The starting design is a 93-residue helical minibinder, modelled against a DUF2498 domain-containing protein from Tatumella.

Target: MTTSPEALDATSLITLANQKLQQHQDYFSGMQISAVRQQGSLLIFSGPWFADSHGMPTRQSTLAFNMFKFLTVELSSQYCLKE

Starting design: SEEERRKEVERGVEKILNKLRKELKKEKPSKKKIKKYMKEFFDLAMIYTKEDERLALKLYREFVEEQKKKKHEPEIRSGLEKFLRYLENLFSQ

Here is the predicted structure of the unmutated complex.
Amino acid sequence: MTTSPEALDATSLITLANQKLQQHQDYFSGMQISAVRQQGSLLIFSGPWFADSHGMPTRQSTLAFNMFKFLTVELSSQYCLKE
Amino acid sequence: SEEERRKEVERGVEKILNKLRKELKKEKPSKKKIKKYMKEFFDLAMIYTKEDERLALKLYREFVEEQKKKKHEPEIRSGLEKFLRYLENLFSQ
């Protein structure tokens, strides 16, 4: 009944994810998707986490966490990772 | 089932915690590796539901209590505790 997700390669998915990221009102310079993997039906995006000089996450880390989680929710119903 | 999901979350978290345990046993633990494993935990949590976040937090908290019984550099101990406080705040929203 539901359509199957469209399979895209990793480069295409990363490009699409970064375009969507950059349009979001919480975007800040340096926020970037650099990798994607498939886990079950979910696309898992990752990138810099913006830890401070002591290696601890910051407010920017929290923004990135929530944004990458949003991308997973938004894109996993539409796309899947082609090998 | 919920039990199978819970066990999968436990396995994923414990795998990361065991990497931390192994590194923390070394005479001179690498702060770079400890930060790396904290990022792995952070990345794994991105796919968790609120219920799974609570379980992951419980396991990390228990790990920190375990490490308090051992001698560690103050910076390392502080880092483990700061990450716990960060996760508590992150998962409480």

The binder rests mainly on its second and fourth helices. From helix 2, Phe42, Ala45 and Met46 gather around the target's Phe65, with the target's Trp49 and Phe68 extending the aromatic surface. From helix 4, Phe83 and Tyr86 meet the target's Pro57, and Leu90 reaches its Phe65.

All structures and outcomes here are computed predictions, and none has been tested experimentally. Each mutant is built on and compared with the reference, the best design so far.

## Mutant 1: F42W

With F42W, predicted affinity increases. Phe42 lies against the target's Trp49, Ser61 and Phe65, while tryptophan trades Ser61 for Phe68. The larger ring system probably covers this aromatic patch better, even though the binder's Lys39 loses a hydrogen bond and its Phe83 leaves the target's Trp49. This mutant becomes the reference.

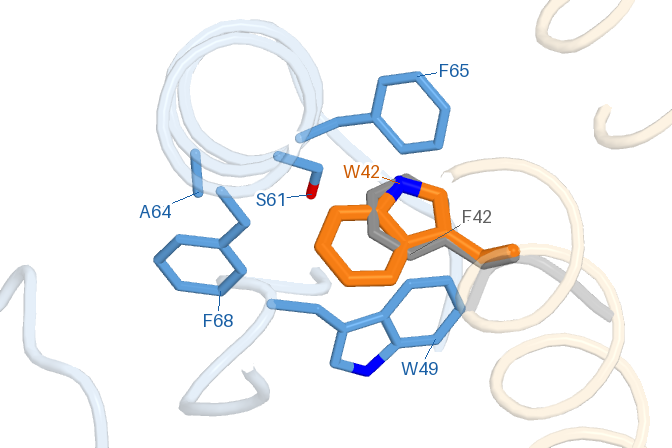
F42W, with the old side chain in gray, the new one in orange, and target residues including Trp49, Phe65 and Phe68 in blue. In every panel, a dashed line is a polar contact in that particular model; only those that persist from model to model count as bonds in the text.

## Mutant 2: W42V and Y86V

Pairing W42V with Y86V decreases predicted affinity sharply. The binder can no longer be placed reliably. Valine probably reaches too little of the aromatic patch, and it cannot reproduce Tyr86's hydrogen bonding to the target's Thr62, but the two effects cannot be separated.

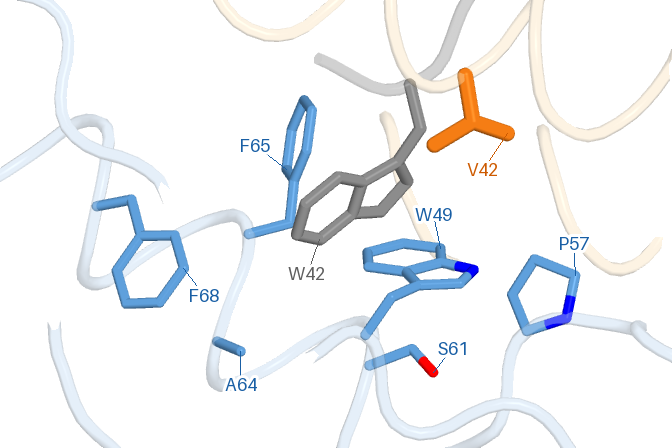
W42V among the target's Trp49, Pro57, Phe65 and Phe68.

## Mutant 3: E75S

E75S leaves predicted affinity about the same. Glu75, on helix 4, only grazes the target's His54, and serine finds no lasting partner. Contacts elsewhere come and go, but this position seems to contribute little. The reference keeps Glu75.

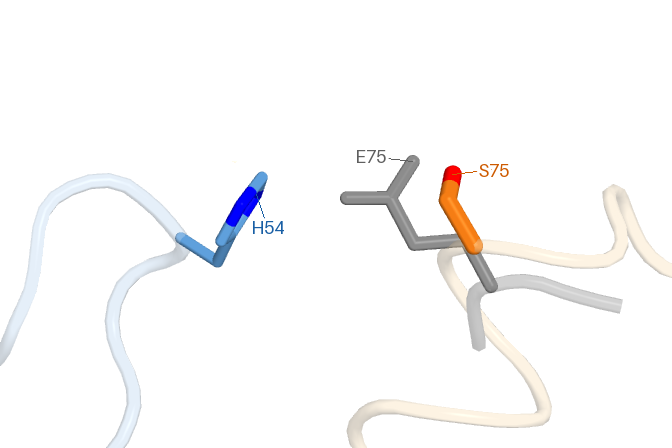
E75S beside the target's His54.

## Mutant 4: Y86Q and L90H

Predicted affinity decreases steeply when Y86Q and L90H are combined. In the reference, Tyr86 rests on the target's Pro57 and hydrogen-bonds to its Thr62, while Leu90 covers the target's Thr62 and Phe65. The mutant has no dependable binding pose, plausibly because polar side chains suit this largely nonpolar surface poorly.

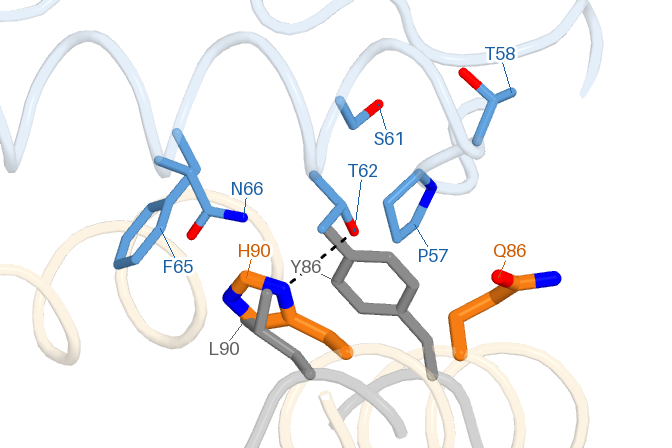
Y86Q and L90H facing the target's Pro57, Thr62 and Phe65.

## Mutant 5: K39V and W42Q

K39V with W42Q brings a large decrease in predicted affinity. Both original side chains lean on the target's Trp49, and without them the binder's placement is uncertain. Losing the tryptophan ring is a likely cause, though the shorter side chain at binder position 39 may contribute.

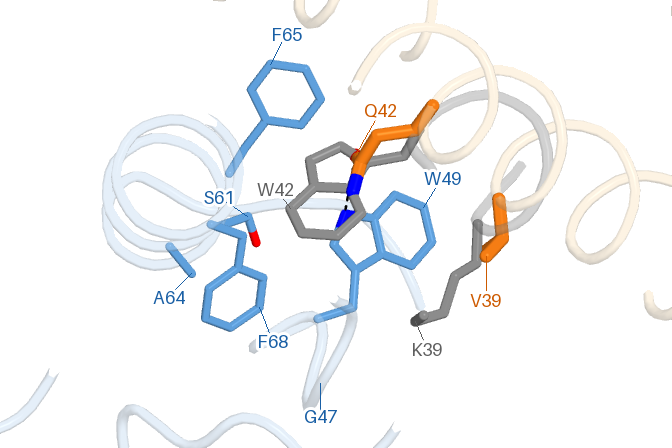
W42Q and K39V near the target's Gly47, Trp49, Phe65 and Phe68.

## Mutant 6: W42L

On its own, W42L decreases predicted affinity greatly. Leucine still meets the target's Trp49 and Phe65 but misses its Phe68. Being hydrophobic is apparently not enough here, as the patch seems to favor a broad, flat ring.

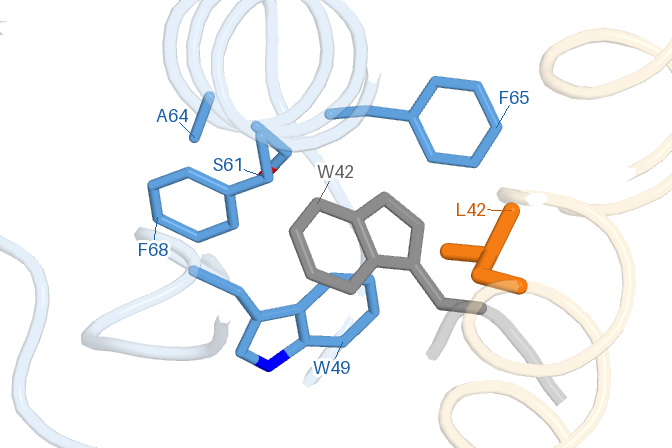
W42L against the target's Trp49, Phe65 and Phe68.

## Mutant 7: A45I

Predicted affinity decreases with A45I. Either side chain touches the target's Phe65, so the extra bulk adds no new partner, and the binder's Lys35 loses contact with the target's His54. A branched side chain may crowd a spot where alanine already fits.

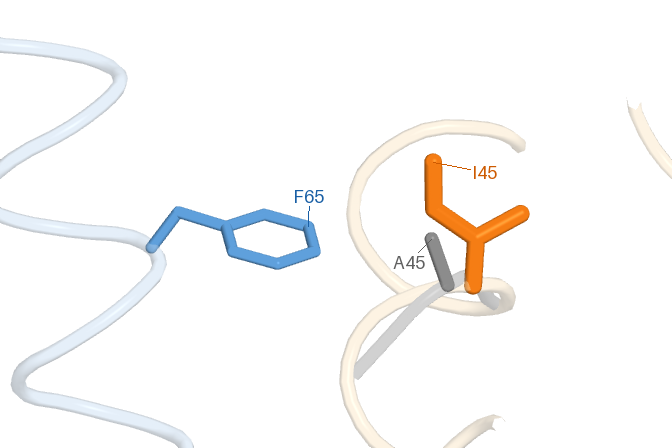
A45I next to the target's Phe65.

## Mutant 8: W42K

The W42K swap causes a steep decrease in predicted affinity. Of the target's aromatic patch, lysine retains only Trp49. The whole binder shifts: its Glu8 reaches the target's Gly40 and Ser41, while its Lys35 and Met38 leave the target loop at His54 to Met56. A flexible, charged side chain is probably a poor substitute for a ring in this greasy setting.

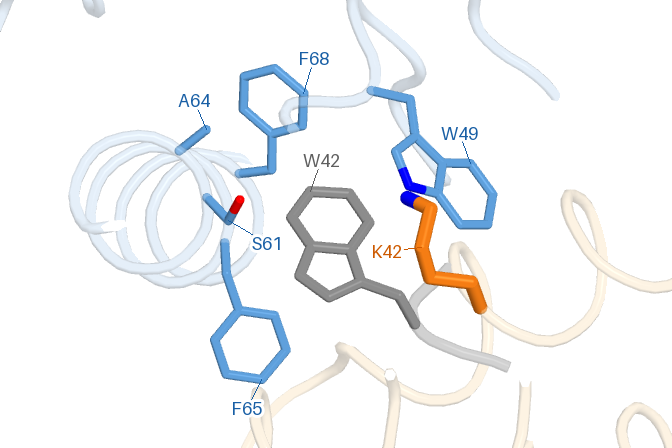
W42K with the target's Trp49, Phe65 and Phe68.

## Mutant 9: L90M

L90M decreases predicted affinity by a wide margin. Leu90 touches the target's Thr62 and Phe65, whereas methionine keeps only Phe65. Leucine's branched tip may fit the target helix more snugly, although so modest a change in contacts hardly explains the size of the loss.

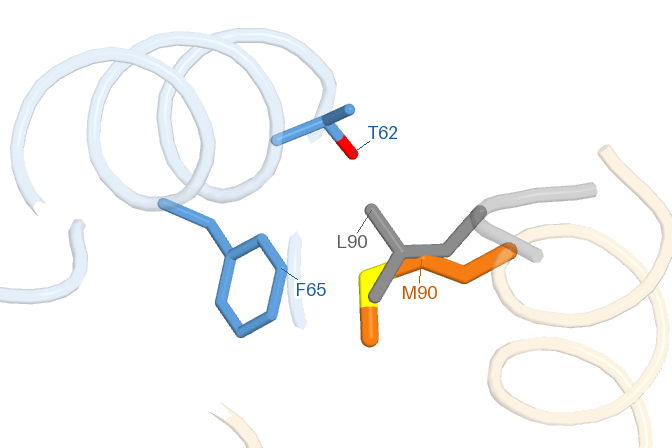
L90M alongside the target's Thr62 and Phe65.

## Mutant 10: K35Q and Y86L

Together, K35Q and Y86L decrease predicted affinity. On helix 2, Gln35 stays against the target's Gly55 and turns lysine's contact with the target's His54 into a hydrogen bond to its backbone. Leu86 keeps the target's Pro57 but has no hydroxyl to offer its Thr62. That loss may outweigh the new bond, though neither swap is isolated and neighboring contacts also rearrange.

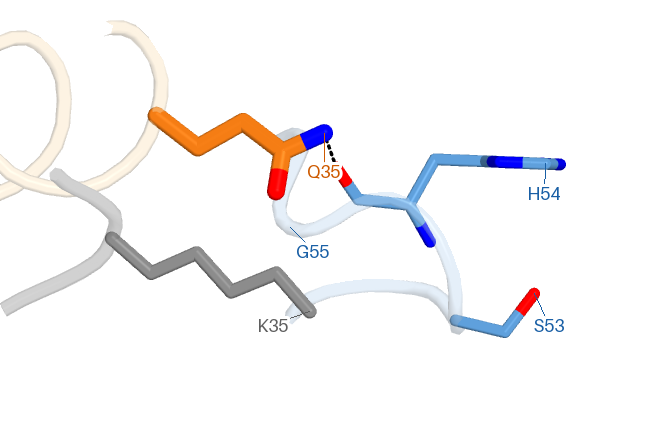
K35Q by the target's Ser53, His54 and Gly55.

## Mutant 11: Y48D

With Y48D, predicted affinity decreases. This binder loop residue only brushes the target's Lys69, whether it is tyrosine or aspartate. The added negative charge forms no salt bridge, and the contacts leave the decrease unexplained.

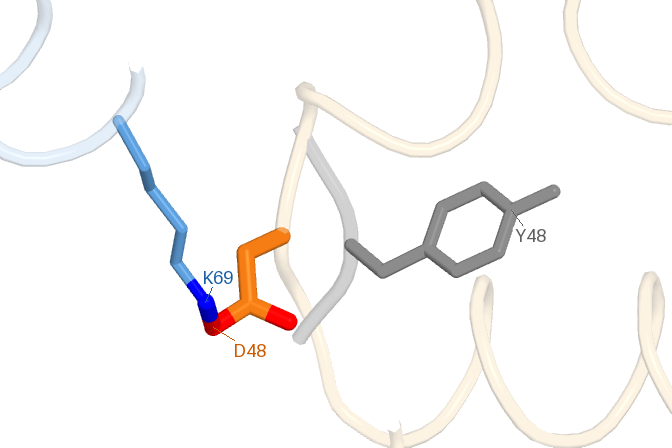
Y48D near the target's Lys69.

## Mutant 12: F83H

A large decrease in predicted affinity follows F83H. Phe83 sits against the target's Pro57, and the mutant yields no trustworthy complex. Proline rings pair well with aromatic faces, so the smaller, more polar histidine may be a poorer partner.

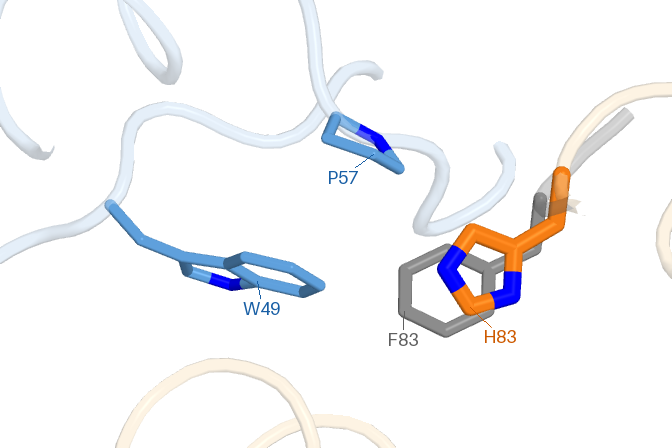
F83H laid onto the reference pose, with the target's Trp49 and Pro57.

## Mutant 13: M46L

Predicted affinity increases with M46L. Leucine touches the same target residues as methionine, Phe65 and Phe68, so the contacts alone do not explain the gain. Its compact, less flexible shape may settle more easily against those rings. The new reference carries Leu46 along with Trp42.

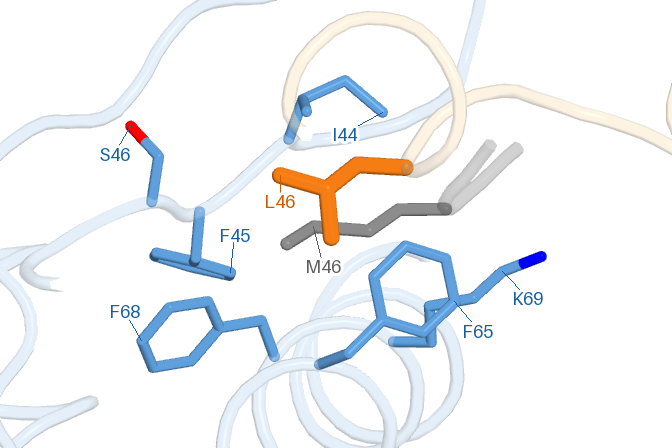
M46L among the target's Ile44, Ser46, Phe65 and Phe68.

## Mutant 14: A45G and L46I

Combining A45G and L46I decreases predicted affinity. Both positions let go of the target's Phe65: Gly45 merely skims the target's Ile44, and Ile46 also leaves the target's Phe68 and meets its Gln39. Trp42 picks up the target's Ser61 and Ala64, apparently too little to compensate. Glycine may also loosen the helix.

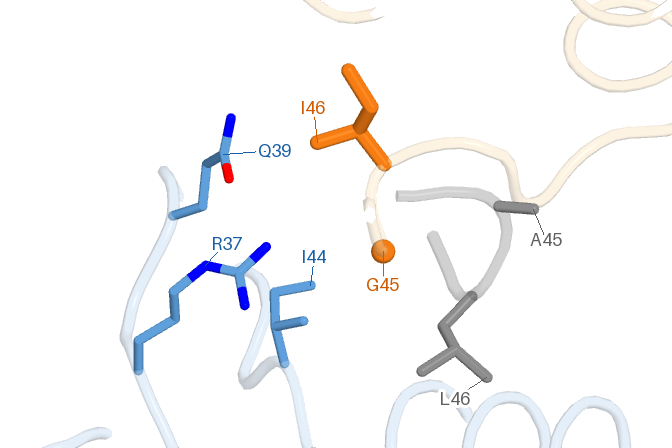
L46I and A45G near the target's Arg37, Gln39 and Ile44, with the old binder laid onto the new pose.

## Mutant 15: K82R

After K82R, predicted affinity is essentially unchanged. Arginine preserves this helix 4 position's contact with the target's Met56 and adds a salt bridge to its Asp52. Charged pairs often gain little because both partners must shed water, which may be the case here. The reference keeps Lys82.

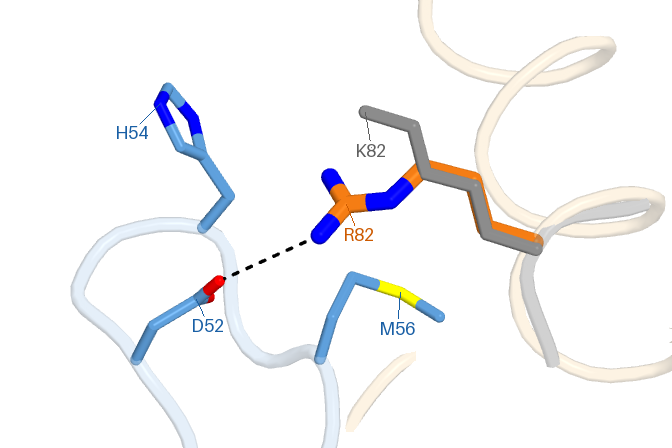
K82R with the target's Asp52, His54 and Met56.

## Mutant 16: A45I and L46F

A45I plus L46F decreases predicted affinity sharply. Ala45 and Leu46 both lie against the target's Phe65, and enlarging them leaves no convincing docked arrangement, perhaps through crowding. A45I was already unfavorable alone in an earlier reference, so the blame cannot all go to the phenylalanine.

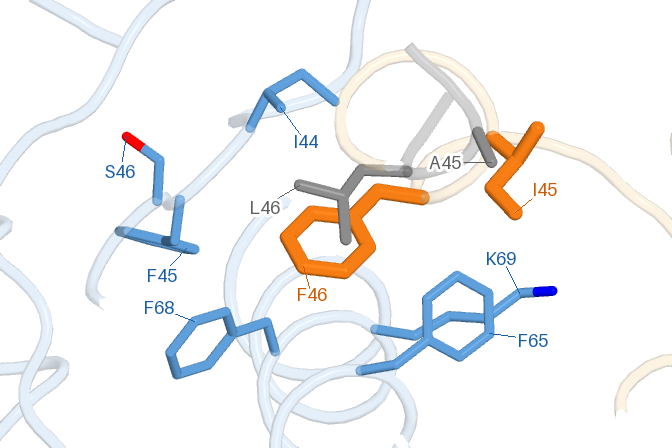
L46F and A45I facing the target's Ile44, Phe65 and Phe68.

## Mutant 17: K35A and I47G

With K35A and I47G, predicted affinity increases greatly. Ala35 keeps lysine's contact with the target's Gly55. At the end of binder helix 2, Gly47 gives up isoleucine's contacts with the target's strand residues Gln39 and Ile44, and its backbone hydrogen-bonds to Gln39 instead.

Elsewhere, Trp42 gains the target's Ser61 and Ala64, Lys39 hydrogen-bonds to the backbone of the target's own Gly47, and Lys82 leaves the target's Met56. Smaller side chains may let the helix sit closer, though neither swap can be credited alone. Both enter the reference.

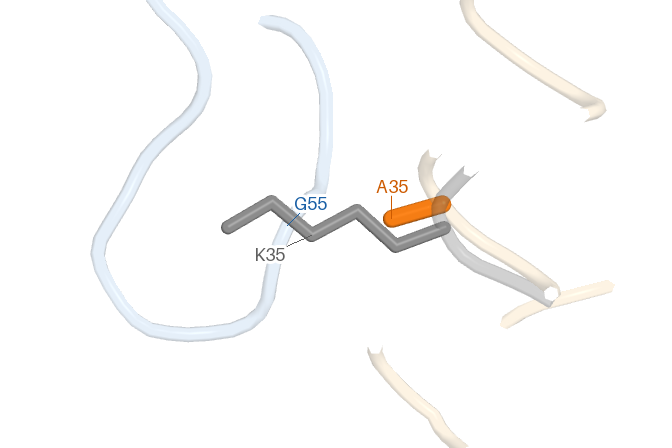
K35A beside the target's Gly55.

## Mutant 18: L46M

L46M, which restores the starting residue, decreases predicted affinity. Methionine keeps the target's Phe65 and Phe68 while exchanging its Ser46 for Ile44. Leucine is thus favored in two different backgrounds, which suggests that its shape suits the site. Leu46 stays.

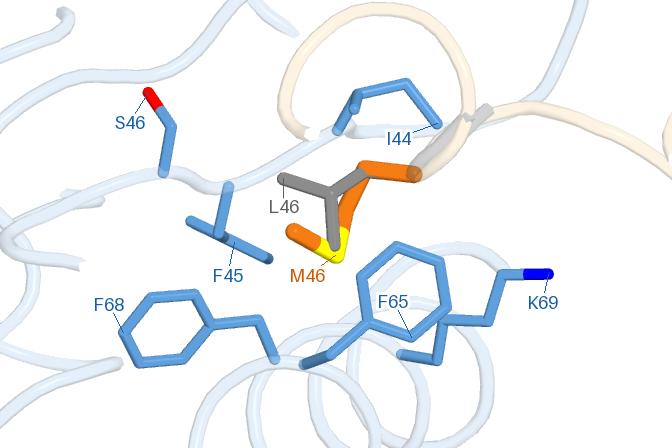
L46M with the target's Ile44, Ser46, Phe65 and Phe68.

## What this target wants

The best design overall is mutant 17, which carries K35A, F42W, M46L and I47G and has far higher predicted affinity than the start.

Final design: SEEERRKEVERGVEKILNKLRKELKKEKPSKKKIAKYMKEFWDLALGYTKEDERLALKLYREFVEEQKKKKHEPEIRSGLEKFLRYLENLFSQ

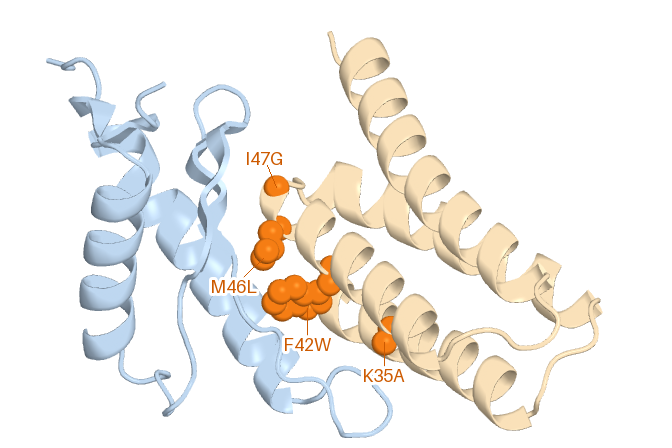
The final complex, with the target in pale blue, the binder in pale orange, and side chains that differ from the start as orange spheres.

The predictions favor a binder that closely covers the target's Trp49, Phe65 and Phe68. On binder helix 2, that means tryptophan at 42, a small alanine at 45 and leucine at 46. Alanine at 35 and glycine at 47 are favored as a pair, with the binder's backbone hydrogen-bonding to the target's Arg37, Gln39 and Lys69 in the final model.

On binder helix 4, the predictions favor phenylalanine at 83 against the target's Pro57, tyrosine at 86 for its ring and its hydrogen bonding to the target's Thr62, and leucine at 90 against the target's Thr62 and Phe65.

They argue against non-aromatic residues at binder position 42, extra bulk at 45, aspartate at 48, histidine at 83, and methionine in place of leucine at 46 or 90. The swaps tried at 75 and 82 make little difference, even with an added salt bridge, so the fit of the nonpolar side chains appears to deserve attention first.